The target is a bacterial MaoC-like domain-containing protein.

Target sequence: MHFADLTLGYEFPAVEHQVTQDIIDLAAVAHLDFNPVHTNIPWNERAQVFHMPDTAAHGMFTMSMMASVVDRHWRAEGAQIRTMQTKFTKPVRVGETTRATGSITELHPLGPGRNAVVVAVRATDSTGDVVAVGTFRVAVPD

Starting nanobody, numbered sequentially along the chain: QVQLVESGGGLVQPGRSLRLSCAASGYSDLFILWAWYRQAPGKQRELVASISDDGGTGYADSVKGRFTISRDNGKNTVYLQMNSLKPEDTAVYYCNVDYFAYWGQGTQVTVSS

Co-folded model of the target and the binder:
Amino acid sequence: MHFADLTLGYEFPAVEHQVTQDIIDLAAVAHLDFNPVHTNIPWNERAQVFHMPDTAAHGMFTMSMMASVVDRHWRAEGAQIRTMQTKFTKPVRVGETTRATGSITELHPLGPGRNAVVVAVRATDSTGDVVAVGTFRVAVPD
Amino acid sequence: QVQLVESGGGLVQPGRSLRLSCAASGYSDLFILWAWYRQAPGKQRELVASISDDGGTGYADSVKGRFTISRDNGKNTVYLQMNSLKPEDTAVYYCNVDYFAYWGQGTQVTVSS
């Protein structure tokens, strides 16, 4: 792909993932984040930090899924995510299916080898509630 | 609960200007993205302008050089300054924050002789 072919408001294909306790536990090891809200079922049943007895997915896992909206096809085309800013708005319970979508919201013609876009991405749960939103700055080929 | 209120729409002659405002209430945290979309009769809603938390902006080609998005974080308000208005700009303009998380009701802009 070429920067000149990109348009404001382009919508990326959606990405879906089912969130399982196995995936959450693997993410805990990968990120060295063993907070009991993610990993300890009996603790959540008692504490209910988010007013629920279930464990919740790591924000970093949700952010990784959101990044895949861009990376699924664009990384092979030579695009690179440079920065990610993410706001988490609802816990993602174990057992949820999350869906992420994105759109180009900024085009930055910074010159050869430096062109970039900003992609807004959101993730929703099976009820349609937004669980995360983010802005990703992506370097794109000329 | 977040509420967005657009204002500043109206009927104007071609070549004139309007300034739209979108004020957010019911939420104290800063939003990371503000956007203006518009929808003309019989057409799909299109992104017009956006401003991110770091001040970066995006504009549709049809409005570049004529429209300016700006933000007042102290008032939780975003603005769209629309100069050199054309009949093609006639639409309902919608404020959006955090990429479809919250929408306003829309304000009508009509550009006609």

All structures and binding effects described here are computed, and none has been measured.

## Trial 1: L30G and Y59F

The binder's Leu30, in CDR1, only grazes the target's Lys87, and its Tyr59, in CDR2, brushes the target's Leu8. With L30G and Y59F together, the nanobody is predicted to bind more tightly, and both substitutions are kept. The backbone of Gly30 now hydrogen-bonds to Lys87, while Phe59 still skims Leu8. The new bond may explain the gain, but the trial cannot separate the two substitutions.

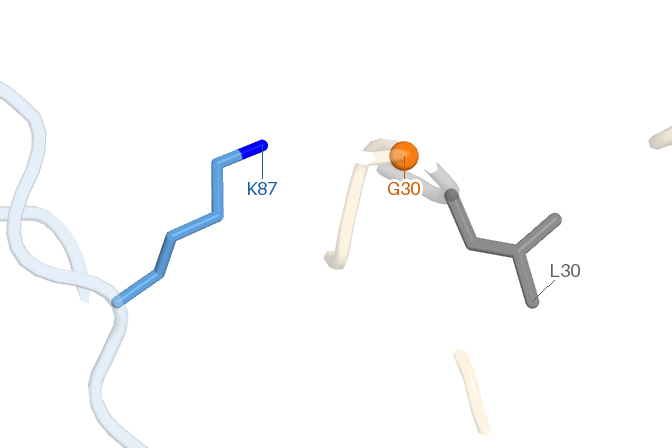
L30G beside the target's Lys87, with the old side chain gray, the new one orange and target residues blue. Only one of the repeated predictions is pictured each time, with dashes for its possible hydrogen bonds; some don't hold up in repeat predictions, and the text doesn't count them.

## Trial 2: S50P and F100M

S50P replaces a CDR2 serine that hydrogen-bonds to the backbone of the target's Thr105, and F100M replaces a CDR3 ring resting on the target's Val130. Predicted binding is much weaker, and the pair is dropped. The variant cannot be placed reliably on the target. Proline has no hydroxyl to bond with Thr105, which offers one explanation, though Met100 may also contribute.

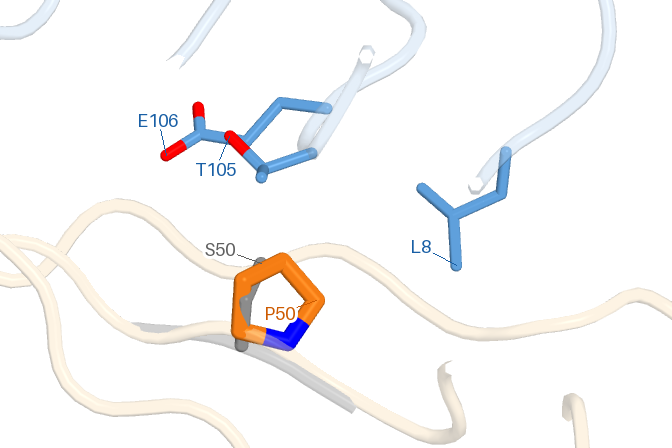
S50P overlaid on the earlier pose, near the target's Leu8, Thr105 and Glu106.

## Trial 3: D53Y and G56M

In CDR2, Asp53 hydrogen-bonds to the target's Gln85, and Gly56 lies at the edge of the target's Glu106. Combining D53Y and G56M gives a design predicted to bind far more weakly, so neither stays. Its binding geometry is uncertain. Either the loss of the carboxylate or the added bulk in the loop could be responsible.

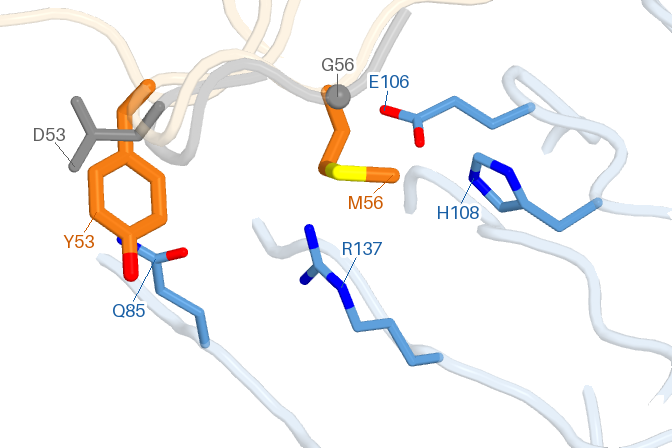
D53Y and G56M overlaid on the earlier pose, with the target's Gln85, Glu106, His108 and Arg137.

## Trial 4: S52R

Ser52, in CDR2, hydrogen-bonds to the target's Glu106. With S52R, predicted binding is stronger, and this becomes the best design so far. Arg52 forms a salt bridge with Glu106 and lies against both that residue and the target's Thr135. Elsewhere, the binder's Tyr99 gains a hydrogen bond to the target's Glu11, and the binder's Asp54 no longer sits close to the like-charged Glu106. A long, positive side chain probably suits this spot because it offers the glutamate both a countercharge and a surface to rest on.

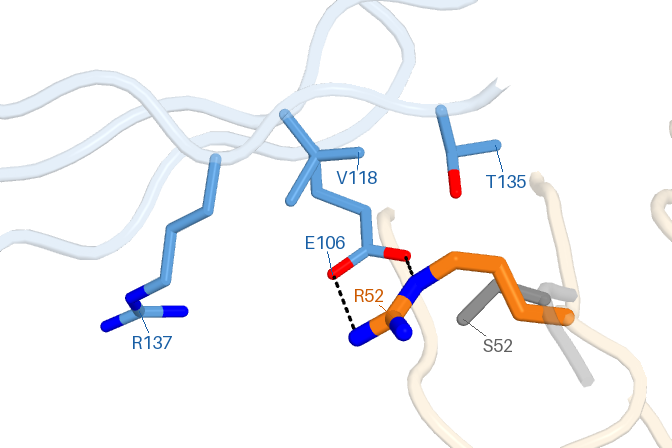
S52R among the target's Glu106, Val118, Thr135 and Arg137.

## Trial 5: G58P

Gly58, in CDR2, makes glancing contact with the target's Thr105 and Glu106. The G58P variant is predicted to bind much more weakly and is set aside. No dependable model of its complex emerges. Proline adds a ring and restricts the backbone, and this site may have room for little more than glycine.

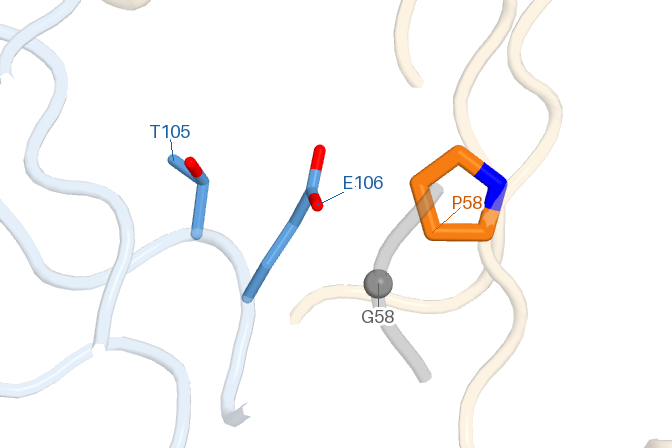
G58P near the target's Thr105 and Glu106.

## Trial 6: F59Y

F59Y restores the starting tyrosine where Phe59 skims the target's Leu8. The design is predicted to bind more tightly, and the tyrosine is carried forward. Its contact with Leu8 remains marginal, and the binder's Arg52 now lies near the target's like-charged Arg137. These contacts do not explain the gain.

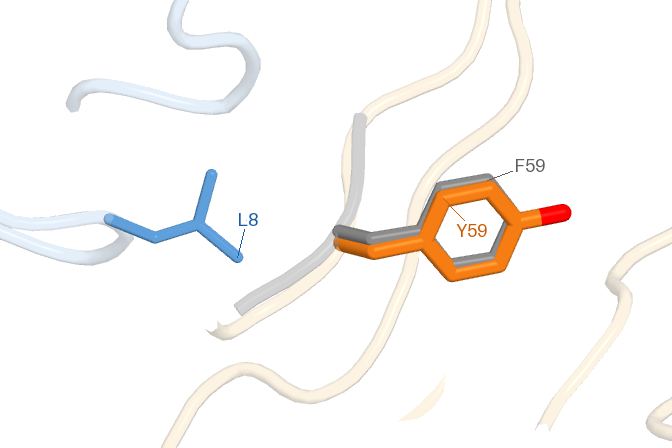
F59Y beside the target's Leu8.

## Trial 7: D98E

Asp98, in CDR3, forms a salt bridge with the target's Lys87 and rests against its Val133. D98E keeps the charge and adds one methylene group. Predicted binding is far weaker, so aspartate stays. The variant's position on the target is unresolved. Charge alone appears insufficient, perhaps because the shorter side chain places its carboxylate at just the distance Lys87 requires.

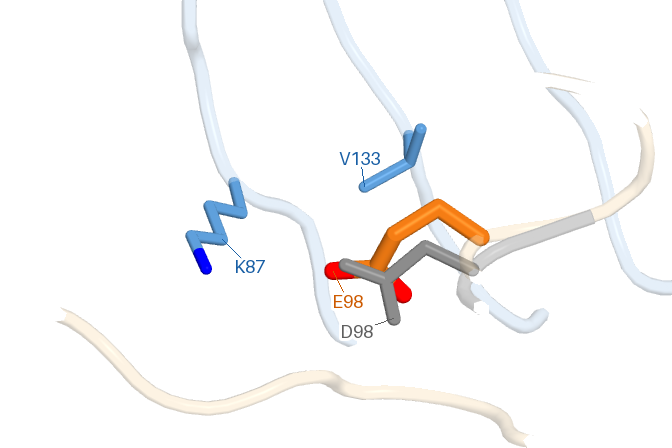
D98E with the target's Lys87 and Val133.

## Trial 8: F100L

Phe100, in CDR3, lies against the target's Val130 and Val133. F100L is predicted to bind more tightly and joins the best design so far. Leu100 keeps the contact with Val130 and gives up the one with Val133. A smaller hydrophobic side chain may settle more easily here, although the contacts alone do not account for the improvement.

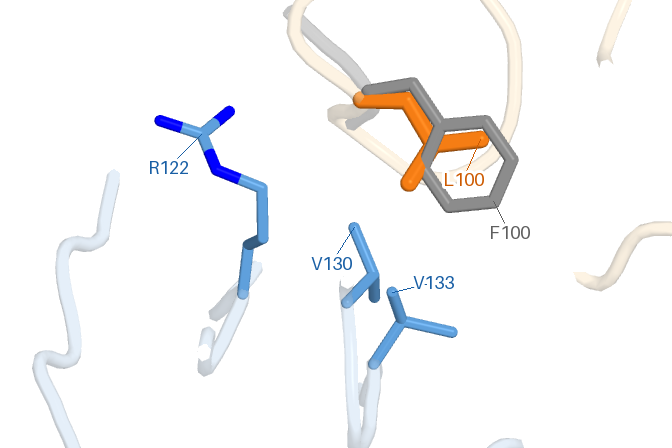
F100L near the target's Arg122, Val130 and Val133.

## Trial 9: S50D

S50D changes, this time on its own, the serine that hydrogen-bonds to the target's Thr105 backbone. The result is predicted to bind much more weakly, and Ser50 is retained. The modelled complex is too uncertain to show new contacts. Aspartate, like proline, lacks serine's hydroxyl, and it may also bring an unwelcome negative charge near the target's Glu106.

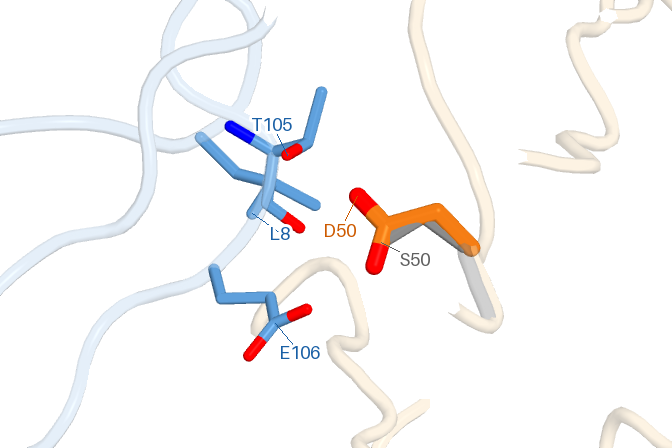
S50D overlaid on the earlier pose, near the target's Leu8, Thr105 and Glu106.

## Trial 10: Y59F

Y59F again removes the hydroxyl from the ring that brushes the target's Leu8. Predicted binding is essentially unchanged, and Tyr59 stays. Phe59 makes the same faint contact. The advantage of tyrosine in trial 6 does not reappear in this design, so any preference between the two rings is doubtful.

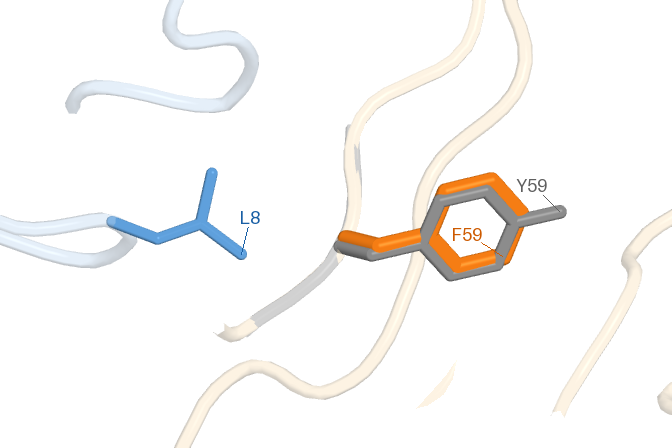
Y59F beside the target's Leu8.

## Trial 11: G56N and Y99W

G56N alters the glycine bordering the target's Glu106, and Y99W replaces a CDR3 tyrosine with an extensive footprint. Tyr99 covers the target's Thr101 to Ser103 and Ala120 to Arg122. It also touches and hydrogen-bonds to Glu11, bonds to the Gly102 backbone, and uses its own backbone to bond with Arg122. The double variant is predicted to bind far more weakly and is discarded. It finds no convincing placement. Tryptophan may fit the tyrosine's site poorly, but Asn56 could equally be the cause.

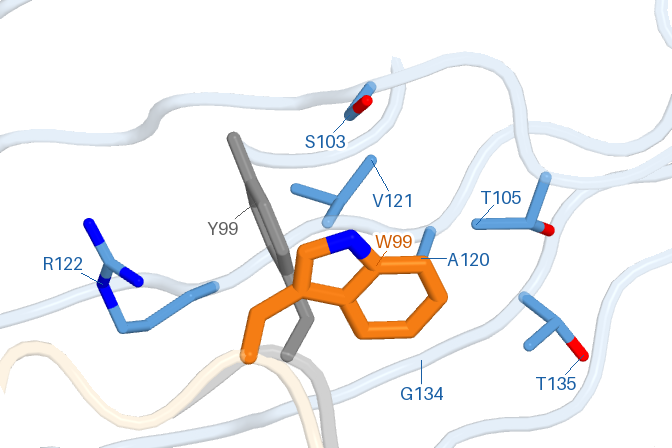
Y99W overlaid on the earlier pose, with target residues including Ser103, Ala120, Val121 and Arg122.

## Trial 12: D98N

D98N neutralizes the aspartate that pairs with the target's Lys87 and touches Val133, while preserving its size. Predicted binding is weaker, and the substitution is not kept. Asn98 still meets Val133, but the salt bridge disappears, as do the contacts that the binder's Tyr27 and Gly30 make with Lys87. The carboxylate may hold the lysine where CDR1 can reach it. Together with D98E, this suggests that both charge and length matter.

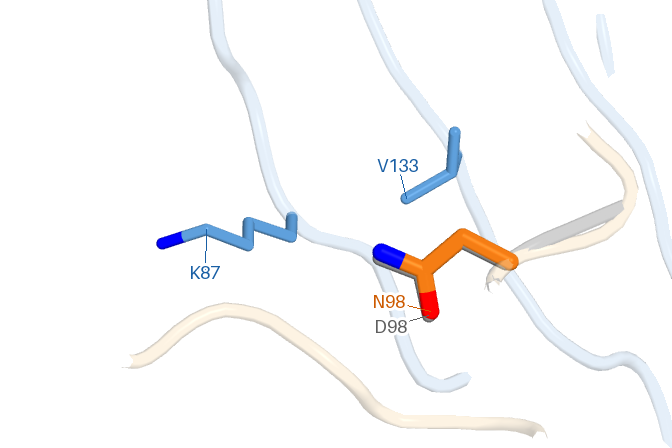
D98N with the target's Lys87 and Val133.

## Trial 13: Y99L and L100W

Y99L replaces the tyrosine spanning the target's Glu11 and the strands around Gly102 and Val121, while L100W replaces the leucine on Val130. This design is predicted to bind more weakly and is left behind. Leu99 still touches Gly102 and Ala120 to Arg122 but makes none of the tyrosine's hydrogen bonds. Trp100 leaves Val130 for Glu11, Ser103 and Arg122, bonding to the last through its backbone, and the binder's Ile32 trades the target's Gln85 for Lys87. The tryptophan seems to cover some of the vacated surface without making up for what the pair loses.

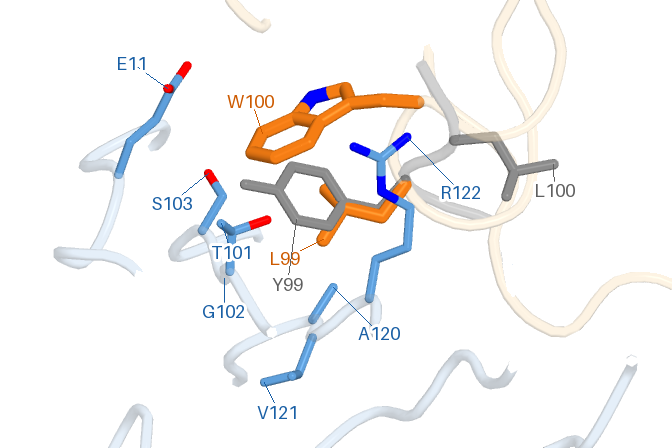
Y99L and L100W with the target's Glu11, Thr101 to Ser103 and Ala120 to Arg122.

## Trial 14: Y99Q

Y99Q alone replaces the ring that covers those strands and bonds to the target's Glu11 and Gly102. Predicted binding is weaker, so tyrosine remains. Gln99 reaches only Ala120 and Arg122, keeping the backbone hydrogen bond to the latter. The binder's Leu100 loses Val130, while Ile32 gains contact with Lys87. Glutamine is polar and leucine hydrophobic, but this site probably favors tyrosine's combination of a flat ring and a hydroxyl.

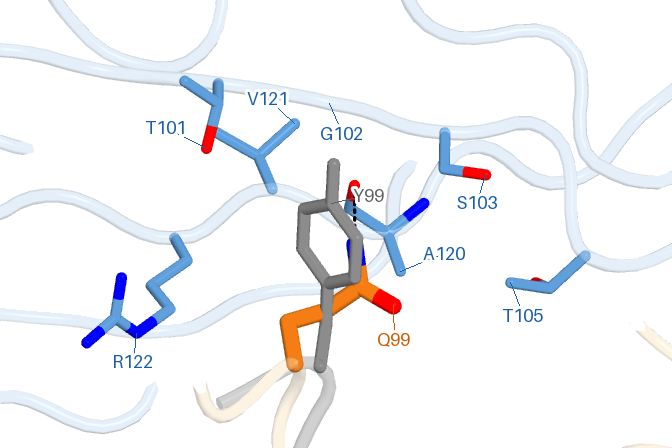
Y99Q with target residues including Gly102, Ser103, Ala120 and Arg122.

## Trial 15: G58L

G58L adds a branched side chain where Gly58 lightly meets the target's Leu8, Thr105 and Glu106. The variant is predicted to bind much more weakly, and glycine is retained. Its orientation on the target cannot be trusted. Leucine does not constrain the backbone as proline does, so crowding is a plausible cause common to both.

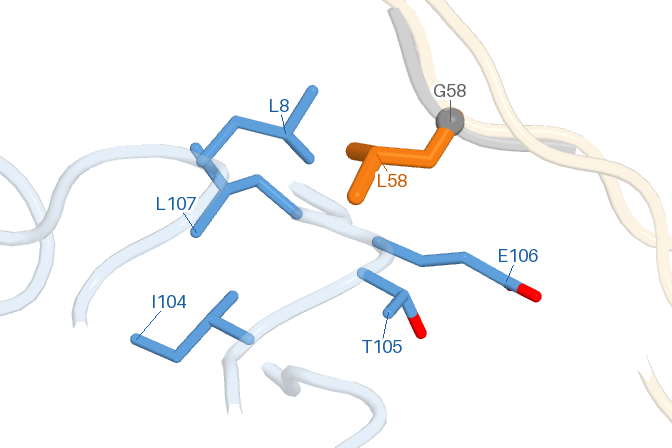
G58L overlaid on the earlier pose, near the target's Leu8 and Ile104 to Leu107.

## Trial 16: G30Q

Gly30 hydrogen-bonds through its backbone to the target's Lys87. With G30Q, predicted binding is about the same, and the best design so far keeps its glycine. Gln30 makes the same backbone bond. Because the main chain supplies the contact, the position appears able to accept a longer polar side chain.

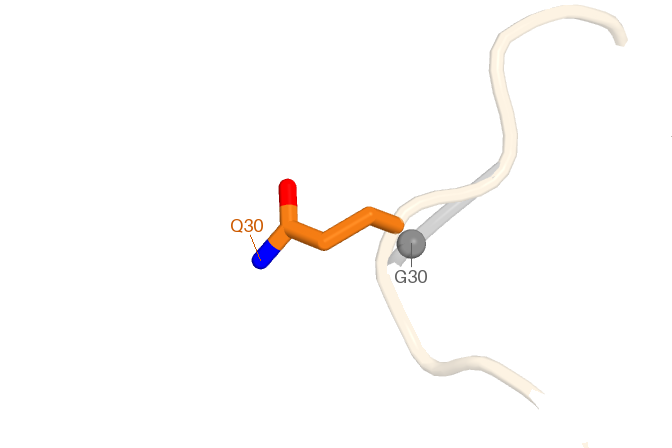
G30Q, with no target residue close enough to be drawn.

## Trial 17: G58Y

G58Y puts an aromatic ring in place of the glycine skirting the target's Leu8, Thr105 and Glu106. Predicted binding is far weaker, and the substitution is dropped. Once more, no reliable complex is obtained. Proline, leucine and tyrosine differ chemically but all add bulk, suggesting that Gly58 lets the two proteins approach closely.

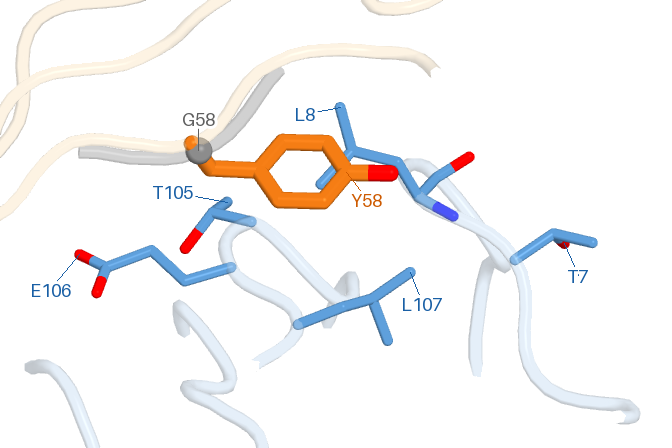
G58Y overlaid on the earlier pose, near the target's Thr7, Leu8, Thr105, Glu106 and Leu107.

## Trial 18: Y27Q and R52K

Tyr27, in CDR1, rests against the target's Lys87. Arg52 forms a salt bridge with the target's Glu106, contacts Val118 and Thr135, and lies near Arg137. With Y27Q and R52K, the nanobody is predicted to bind much more weakly, and neither is adopted. Its arrangement on the target is unclear. Glutamine lacks the aromatic face, and lysine keeps the charge without arginine's broad guanidinium group; either loss could matter.

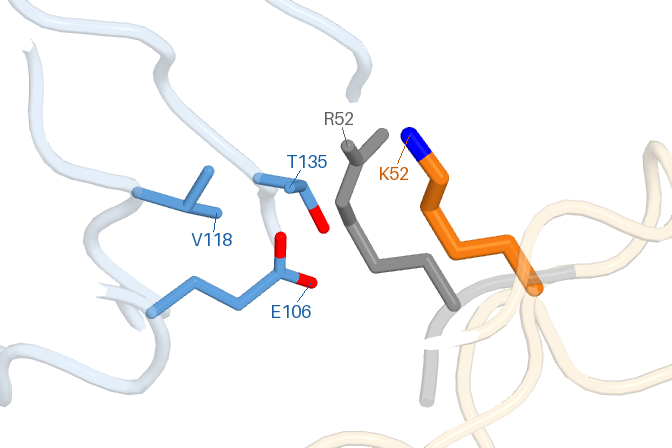
R52K with the target's Glu106, Val118 and Thr135.

## What the target favors

The best design overall comes from trial 8 and differs from the start by L30G, S52R and F100L. It is predicted to bind far more tightly than the starting nanobody, with a confidently modelled interface.

Final sequence: QVQLVESGGGLVQPGRSLRLSCAASGYSDGFILWAWYRQAPGKQRELVASIRDDGGTGYADSVKGRFTISRDNGKNTVYLQMNSLKPEDTAVYYCNVDYLAYWGQGTQVTVSS

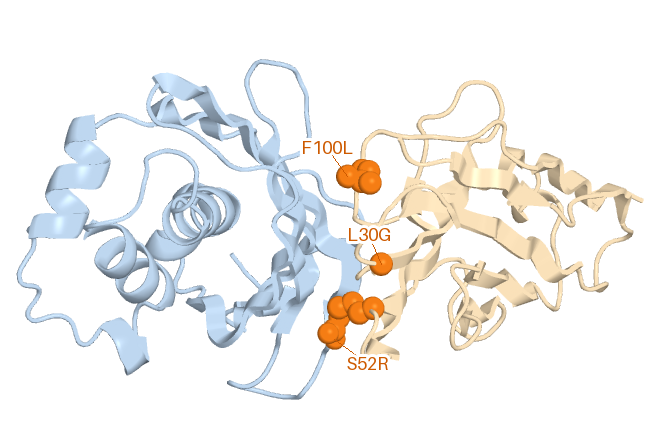
The final complex, with the target pale blue, the binder pale orange and side chains that differ from the start as orange spheres.

The predictions favor a binder that pairs charges at separate points on the target's strands. The target's Lys87 is best met by a short, acidic Asp98, supported by the Tyr27 ring and the backbone at position 30, while its Glu106 suits a long, basic Arg52. Tyr99 supplies broad aromatic contact and hydrogen bonds across the target's Glu11, Gly102 and Ala120 to Arg122. Ser50 offers a small hydroxyl to the Thr105 backbone, and Leu100 a moderate hydrophobic group to Val130.

The binder's Ile32, against the target's Gln85, Val133 and Gly134, and its framework Leu47, against Leu8, Gly9 and Thr105, complete the hydrophobic contacts but are never varied. The evidence for Tyr27, Gly56 and the Asp53 bond to Gln85 comes only from paired substitutions.

The predictions argue against adding bulk at position 58, placing aspartate at 50, lengthening or neutralizing Asp98, and giving up the tyrosine at 99. They leave some freedom for glycine or glutamine at 30, and for tyrosine or phenylalanine at 59.